# Reshaping a nanobody against a DUF2513 protein

The nanobody in this post covers a largely helical, highly charged surface of a DUF2513 domain-containing protein from Gammaproteobacteria. Helices near the start of the target chain and farther along it supply most of the site, with loops filling in the rest.

Target sequence: MQRDMDLLREILLKLEGMSQQANSILTFKAGDLGIEGFTDDQVIYHFRLLADEGYIDQGGRPPLSGLMFRQLTWKGHDFADSVRDSEIWRKARGGALAAGGWTLDLIKDLAKGYVRKKLSDTTGIEL

Starting nanobody: DVQLVESGGGLVQPGGSLRLSCAYSGSISRINAVDWYRQAPGKERELVAGIEFIYALGADSTNYADSVKGRFTISRDSAKNTVYLQMNSLKPEDTAVYYCNAEISRGGKPYDYWGQGTQVTVSS

Co-folded model of the target and the binder:
């Protein structure tokens, strides 16, 4: 199963927007994320990759079926903030594809570079 | 096969309005975004407006070129497989052939599909 960077982004953006009470753990099915165009197996696979890589705090051992979510980690929030803007996201994704391969770190670095350039061009302040 | 068909172009006086349509059809697994571009004679094709489909959020993200902000609105009707560009307060500088572009995922990779264009002429 190939990684899909659009799916990874939509999972993190959805999880960021989910209502959270302090110290609550949500349990849900892949379909509850509402991410069209992907199978439940694709969503589960990508969710677990994000958890394994430290973007998602599942709050404990995952169940045999379904998904667990406590919060985004600092790393998860940093990525979501970096790619939330559609213009920034599409430029960073395009740059990553042009490089002939991609990682979440590469995409994040490209996105932050585009933000720095945009701020520099607008304000004249080097960052 | 994926097909994009633009419509709604025409001749309009300055200050007038037009609504362009981009109807998409065919074997489509997932649309990531639809963008409107325009090309005036002797000029390069430029981005006018874009709409990104963000399925998880239930809301789309839109962006506009500075030259059309506040005058143009991009929207979609997924039940009709159509993206619209509402163009208000049209100026002679808006005269161009308008093209829609759909970015469609196939095998986890985005591909671009283009329509054939529709002419918009703003003249008194």
């Amino acid at each position: 199963m190939q990684r899909d960077m659009d799916l990874l982004r939509e999972i993190l953006l959805k999880l960021e927007g989910m209502s959270q009470q302090a110290n609550s753990i949500l349990t849900f099915k892949a379909g509850d994320l509402g991410i069209e165009g992907f199978t439940d197996d694709q969503v589960i696979y990508h969710f677990r990759l994000l958890a394994d890589e430290g973007y998602i705090d599942q709050g404990g051992r995952p169940p045999l079926s379904g998904l667990m979510f406590r919060q985004l980690t600092w790393k998860g929030h940093d990525f979501a903030d970096s790619v939330r803007d559609s213009e920034i996201w599409r430029k960073a994704r395009g740059g990553a594809l042009a490089a002939g391969g991609w990682t979440l770190d590469l995409i994040k670095d490209l996105a932050k570079g585009y933000v720095r350039k945009k701020l520099s061009d607008t304000t004249g302040i080097e960052l | 096969d994926v097909q994009l068909v633009e419509s709604g172009g025409g001749l309009v006086q300055p200050g007038g309005s037009l609504r362009l349509s981009c109807a998409y059809s065919g074997s489509i697994s997932r649309i990531n975004a639809v963008d409107w571009y325009r090309q005036a004679p002797g000029k390069e094709r430029e981005l006018v407006a874009g709409i990104e489909f963000i399925y998880a959020l239930g809301a789309d993200s839109t962006n506009y070129a500075d030259s059309v902000k506040g005058r143009f609105t991009i929207s979609r009707d997924s039940a009709k497989n159509t993206v619209y560009l509402q163009m208000n307060s049209l100026k002679p500088e808006d005269t161009a052939v308008y093209y829609c572009n759909a970015e469609i995922s196939r095998g986890g990779k985005p591909y671009d599909y283009w329509g054939q264009g529709t002419q918009v002429t703003v003249s008194s």

Every structure and every effect on binding described here is computed, not measured. Residues are numbered sequentially along each chain, without an antibody numbering scheme. Each design changes the incumbent, the best nanobody so far, and is compared with it.

## 1. What do p.Arg30Tyr and p.Leu57Ile do?

Arg30, in CDR1, forms a salt bridge with target Glu10, hydrogen-bonds to the Glu36 backbone and rests against Phe38. Leu57, in CDR2, touches target Leu13.

The design underperforms badly in silico and cannot be placed reliably on the target. Losing a positive charge beside an acidic patch is a plausible cause, though isoleucine's branching may also matter.

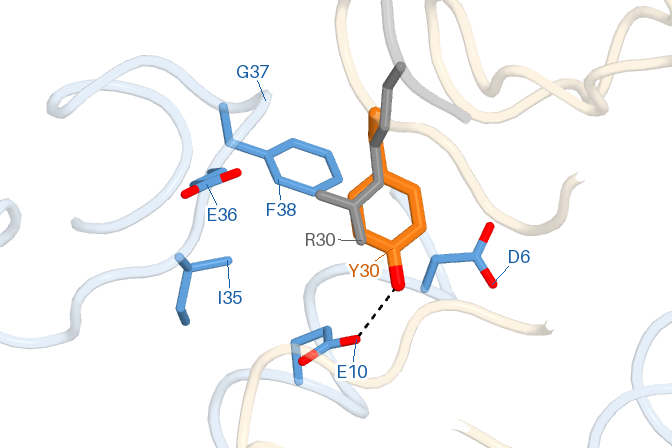
The p.Arg30Tyr change near target Glu10, Glu36 and Phe38, with the old side chain gray, the new one orange and target residues blue. The close-ups each come from a single predicted structure, whose polar contacts are dashed; some don't hold up in repeat predictions, and the text doesn't count them.

## 2. How do p.Glu52Asp and p.Tyr55Phe fare?

In CDR2, Glu52 pairs with target Arg9 and hydrogen-bonds to Ser86. Tyr55 lies against target Glu10 and Glu36, bonding to Glu10 through its backbone.

Predicted binding is sharply reduced, with no dependable pose. Aspartate keeps the charge but may be too short to reach both partners, and the lost tyrosine hydroxyl could contribute.

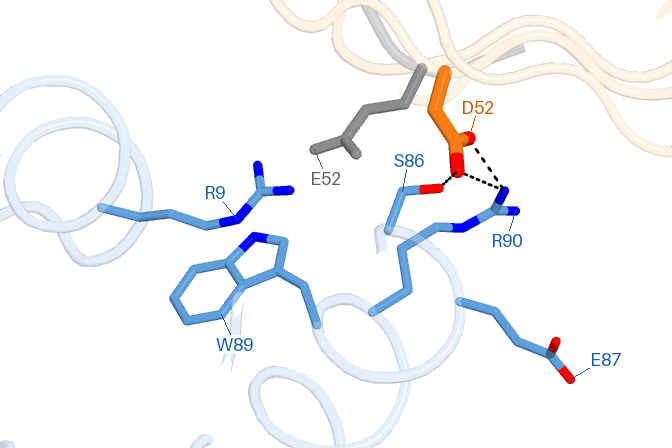
The p.Glu52Asp change beside target Arg9 and Ser86.

## 3. What comes of p.Ala33Phe and p.Phe53Arg?

Ala33 in CDR1 only grazes target Arg90, as Phe53 in CDR2 does target Glu10.

This pair outperforms in silico and becomes the incumbent. Phe33 settles against target Trp89 and Arg90, while Arg53 stays marginal. The nanobody's Glu103 loses its salt bridge to Arg90, and Tyr55 its packing against Glu10. The new ring probably fills space that alanine leaves empty, although neither change is tested alone.

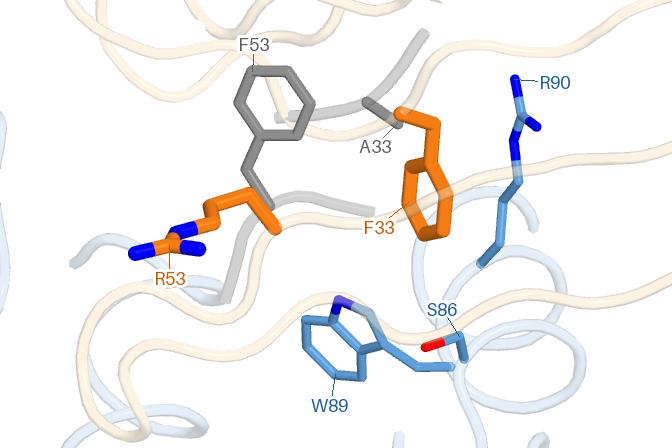
The p.Ala33Phe and p.Phe53Arg changes, with target Ser86, Trp89 and Arg90.

## 4. What about p.Phe33Leu, p.Asp35Trp and p.Tyr55Asp?

Phe33 contacts target Trp89 and Arg90, and Asp35, also in CDR1, bridges to Arg90. Tyr55 meets target Glu10 and Glu36.

Predicted binding falls steeply, and the complex is uncertain. Removing a ring, removing a salt bridge and placing an acid among glutamates could each be responsible.

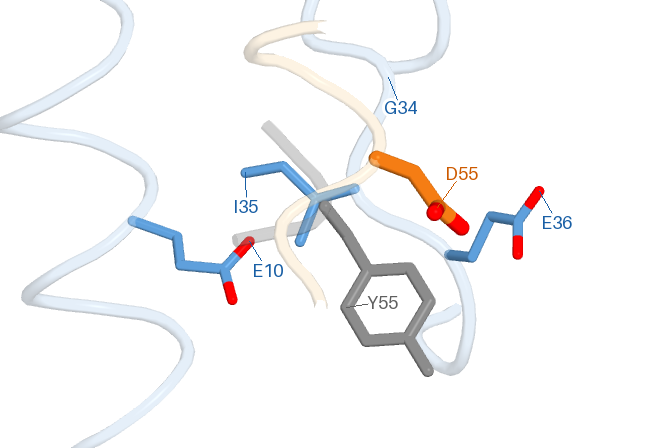
The p.Tyr55Asp change near target Glu10 and Glu36, overlaid on the incumbent's pose.

## 5. Where do p.Tyr55Arg and p.Ser105His lead?

Tyr55 leans on target Glu36 and makes its backbone bond to Glu10. Ser105, in CDR3, brushes target Asp6.

The result underperforms in silico. Arg55 keeps that bond and adds contacts with target Glu10, Ile35 and the Glu36 backbone, while His105 remains peripheral. However, the nanobody's Arg30 trades its bonds to Glu10 and Glu36 for target Asp4 and Asp6. The new arginine may be displacing the established one.

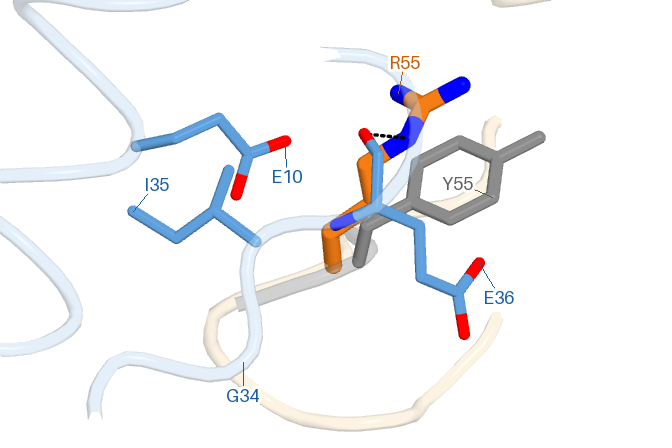
The p.Tyr55Arg change beside target Glu10, Ile35 and Glu36.

## 6. What follows from p.Leu57Pro, p.Glu103Arg and p.Ser105Tyr?

Leu57 touches target Leu13, Glu103 in CDR3 bridges to target Arg93, and Ser105 skims Asp6.

Predicted binding is greatly reduced, and no convincing pose emerges. Proline may distort CDR2, and Arg103 would face like charges, but the individual effects cannot be separated.

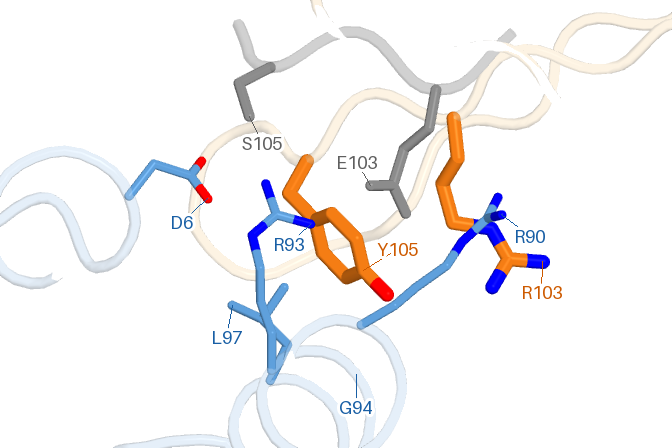
The p.Ser105Tyr and p.Glu103Arg changes near target Asp6, Arg90 and Arg93, overlaid on the incumbent's pose.

## 7. How do p.Arg53Tyr and p.Ile54Tyr compare?

These CDR2 neighbors both meet target Glu10, Arg53 faintly and Ile54 closely.

The design underperforms by a wide margin in silico, leaving its placement unresolved. The starting nanobody accommodates a ring at 53, so crowding at 54 seems the likelier problem.

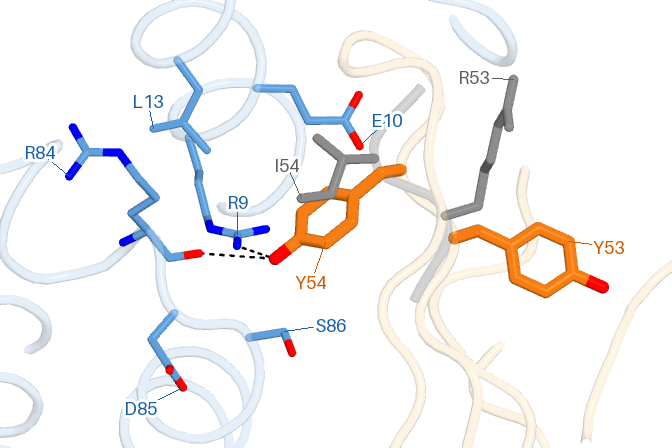
The p.Ile54Tyr and p.Arg53Tyr changes near target Arg9, Glu10 and Leu13.

## 8. What happens with p.Arg30Thr and p.Ser105Leu?

Arg30 engages target Glu10, Glu36 and Phe38, whereas Ser105 hardly reaches Asp6.

Predicted binding drops heavily, without a trustworthy complex. As in design 1, the long cation at 30 is gone, which suggests that it matters, though Leu105 may share the blame.

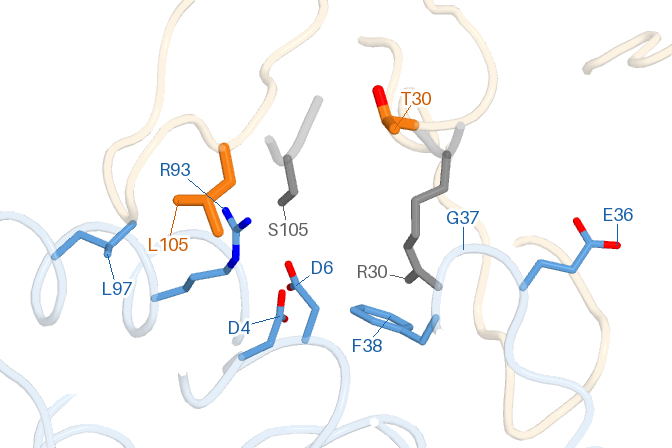
The p.Arg30Thr and p.Ser105Leu changes near target Asp6, Glu36 and Phe38, overlaid on the incumbent's pose.

## 9. What do p.Asp35Glu and p.Ala56Glu bring?

Asp35 pairs with target Arg90. Ala56, in CDR2, nestles among target Glu10, Lys14 and Ile35, with a backbone bond to Glu10.

In silico, the pair underperforms severely and yields no reliable pose. Glutamate is probably too large for alanine's niche and too close to Glu10. The longer acid at 35 might also misalign its salt bridge.

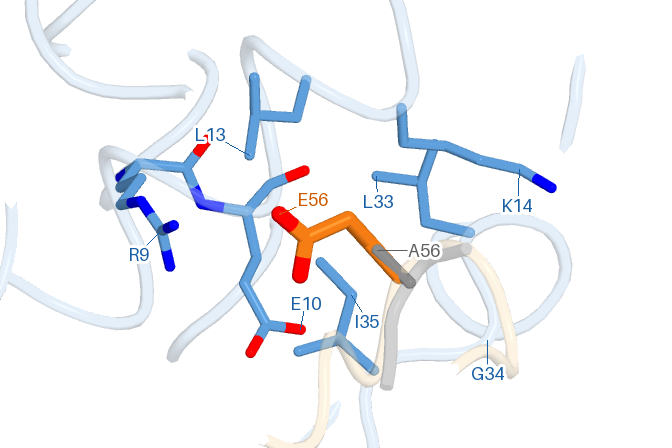
The p.Ala56Glu change among target Glu10, Lys14 and Ile35, overlaid on the incumbent's pose.

## 10. What is the effect of p.Leu57Lys and p.Glu103Gln?

Leu57 makes a nonpolar contact with target Leu13, and Glu103 a charged one with Arg93.

Predicted binding is reduced. Lys57 finds no lasting partner, and Gln103 merely grazes target Arg90 and Arg93. New hydrogen bonds appear elsewhere, but the nanobody's Ile54 and Ala56 lose packing against Glu10 and Ile35, respectively. Both changes seem to give up a contact without an adequate replacement.

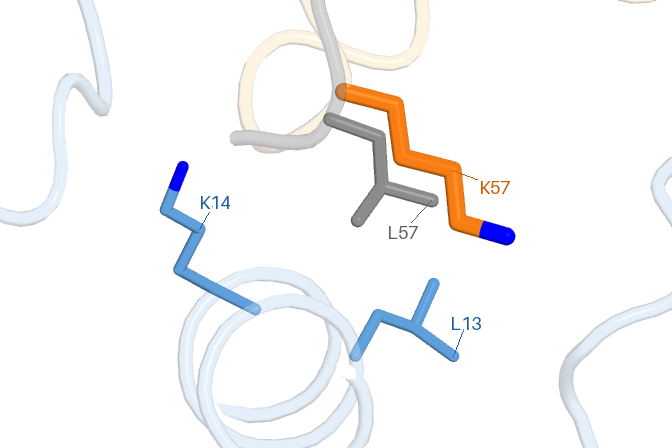
The p.Leu57Lys change beside target Leu13 and Lys14.

## 11. How does pairing p.Glu52Phe with p.Glu103Tyr turn out?

Glu52 holds target Arg9 and Ser86, while Glu103 holds Arg93.

The design falls far below the incumbent in predicted binding, and its pose is unclear. Phenylalanine can make neither of Glu52's polar bonds, a likely cost. The effect of Tyr103 cannot be read separately.

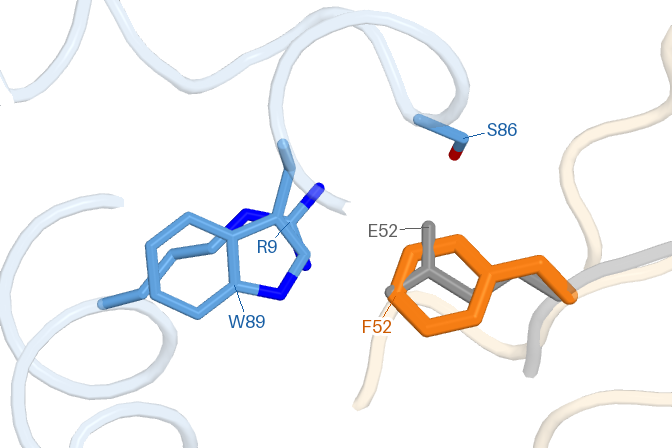
The p.Glu52Phe change near target Arg9 and Ser86, overlaid on the incumbent's pose.

## 12. What does p.Pro110Leu do alone?

Pro110, in CDR3, sits against target Leu97.

Predicted binding is improved, making this the incumbent. Leu110 keeps the Leu97 contact and also reaches target Arg93. The gain belongs to this one change, presumably because leucine extends over more of the target's surface here.

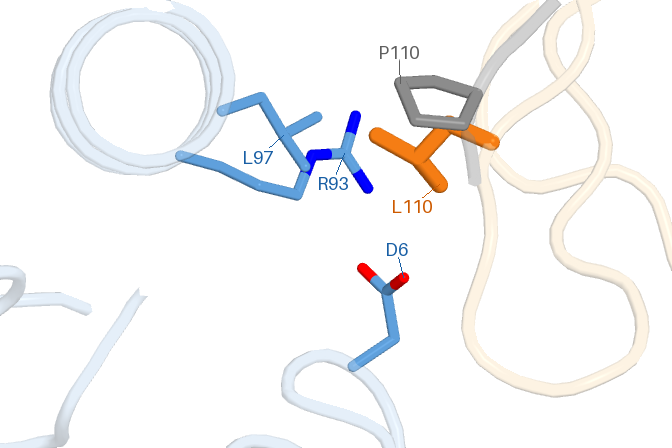
The p.Pro110Leu change beside target Arg93 and Leu97.

## 13. Where do p.Glu52Asp and p.Ala56Ser land?

Glu52 still bonds to target Arg9 and Ser86. Ala56 fits against target Ile35, Glu10 and Lys14, now with backbone bonds to the latter two.

The design underperforms drastically in silico, with no credible placement. Both designs carrying Asp52 fare this way, which points to lost reach, though a hydroxyl at 56 may also fit poorly.

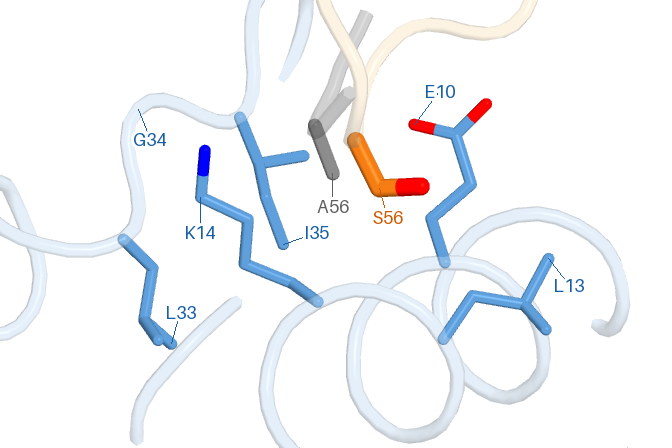
The p.Ala56Ser change among target Glu10, Lys14 and Ile35.

## 14. What results from p.Ser105Tyr and p.Asp112Asn?

Ser105 lightly touches target Asp4 and Asp6. Asp112, also in CDR3, has no consistent target partner.

The combination outperforms in silico and takes over as incumbent. Tyr105 spreads across target Asp4, Met5, Asp6, Arg93 and Leu97, while the nanobody's Leu110 lets go of Arg93. Asn112 stays out of contact. The ring's coverage is the likelier explanation, and it suggests that design 6 suffers from its other changes.

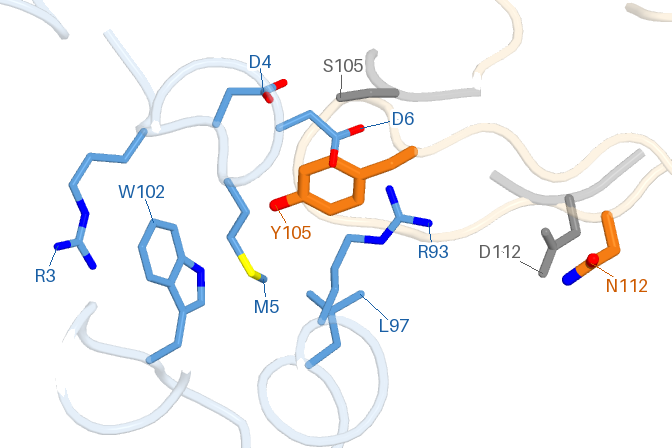
The p.Ser105Tyr and p.Asp112Asn changes, with target Asp4, Met5, Asp6, Arg93 and Leu97.

## 15. What do p.Glu103Tyr, p.Ile104Leu and p.Leu110Pro add up to?

In this incumbent's CDR3, Glu103 bridges to target Arg90 and Arg93, Ile104 has no regular contact, and Leu110 touches target Leu97.

Predicted binding is improved, and all three changes carry forward. Tyr103 hydrogen-bonds to target Asp6 and lies against Arg93, while Leu104 and Pro110 make no steady contact. The nanobody's Tyr105 withdraws from Met5, Arg93 and Leu97. Meanwhile, its Phe33 gains Arg93, and framework residues Leu47 and Asn63 engage Arg90. This rearrangement may repay the lost salt bridges, but no single change can be credited.

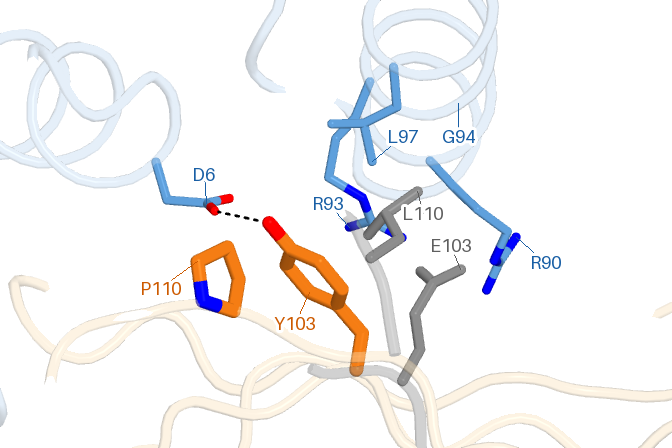
The p.Glu103Tyr and p.Leu110Pro changes near target Asp6, Arg90, Arg93 and Leu97.

## 16. What becomes of p.Phe33Tyr and p.Glu52Pro?

Phe33 rests against target Ser86, Trp89, Arg90 and Arg93. Glu52 retains its bonds to target Arg9 and Ser86.

Predicted binding is much reduced, and the pose cannot be trusted. Proline removes those bonds and may bend CDR2, while the added hydroxyl at 33 could crowd its neighbors.

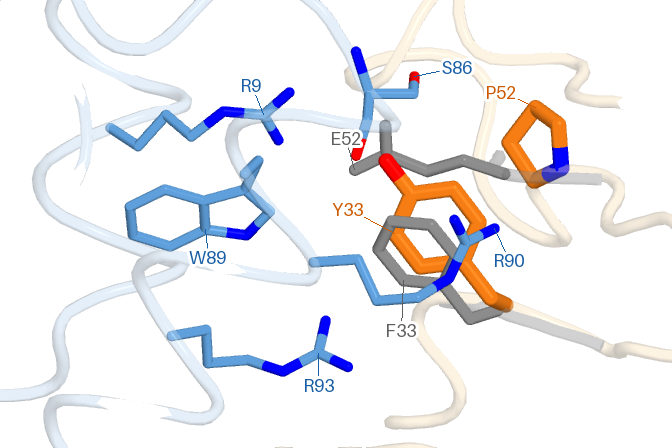
The p.Phe33Tyr and p.Glu52Pro changes near target Arg9, Ser86, Trp89 and Arg90, overlaid on the incumbent's pose.

## What this target wants

Design 15 is the overall best, far outperforming the start in silico with a confidently modelled interface. It carries p.Ala33Phe, p.Phe53Arg, p.Glu103Tyr, p.Ile104Leu, p.Ser105Tyr and p.Asp112Asn, with proline restored at 110.

Final nanobody: DVQLVESGGGLVQPGGSLRLSCAYSGSISRINFVDWYRQAPGKERELVAGIERIYALGADSTNYADSVKGRFTISRDSAKNTVYLQMNSLKPEDTAVYYCNAYLYRGGKPYNYWGQGTQVTVSS

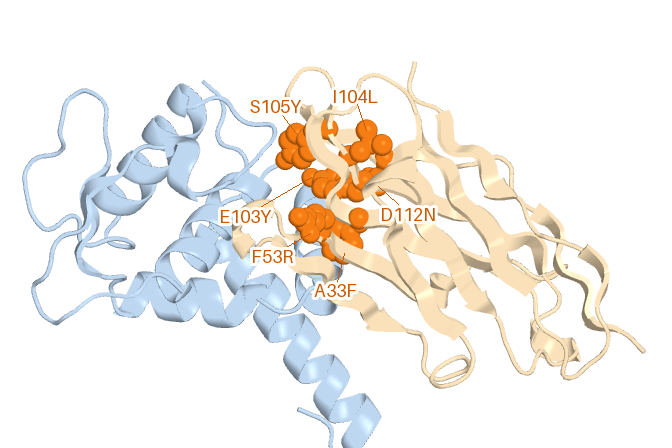
The final complex, with the target pale blue, the nanobody pale orange and side chains that differ from the start as orange spheres.

The predictions favor matched charges at the nanobody's core positions: Arg30 for target Glu10, Asp35 for target Arg90, and the full reach of Glu52 for target Arg9 and Ser86. Along CDR2, they favor Ile54 against target Glu10, Tyr55 against Glu36, a small Ala56 whose backbone bonds to Glu10 and Lys14, and nonpolar Leu57 against Leu13.

They also favor aromatic rings around that core. The nanobody's Phe33 covers target Trp89, Arg90 and Arg93. Tyr103 and Tyr105 combine packing with hydrogen bonds, both to target Asp6 and the latter also to Asp4. Leucine at 110 helps in one setting but is dispensable in the final loop.

The predictions argue against shortening or neutralizing the charged residues at 30 and 52, adding bulk at 54 or 56, and putting a charge at 55 or 57. Those warnings come from combined changes, so the case against any one substitution remains an inference.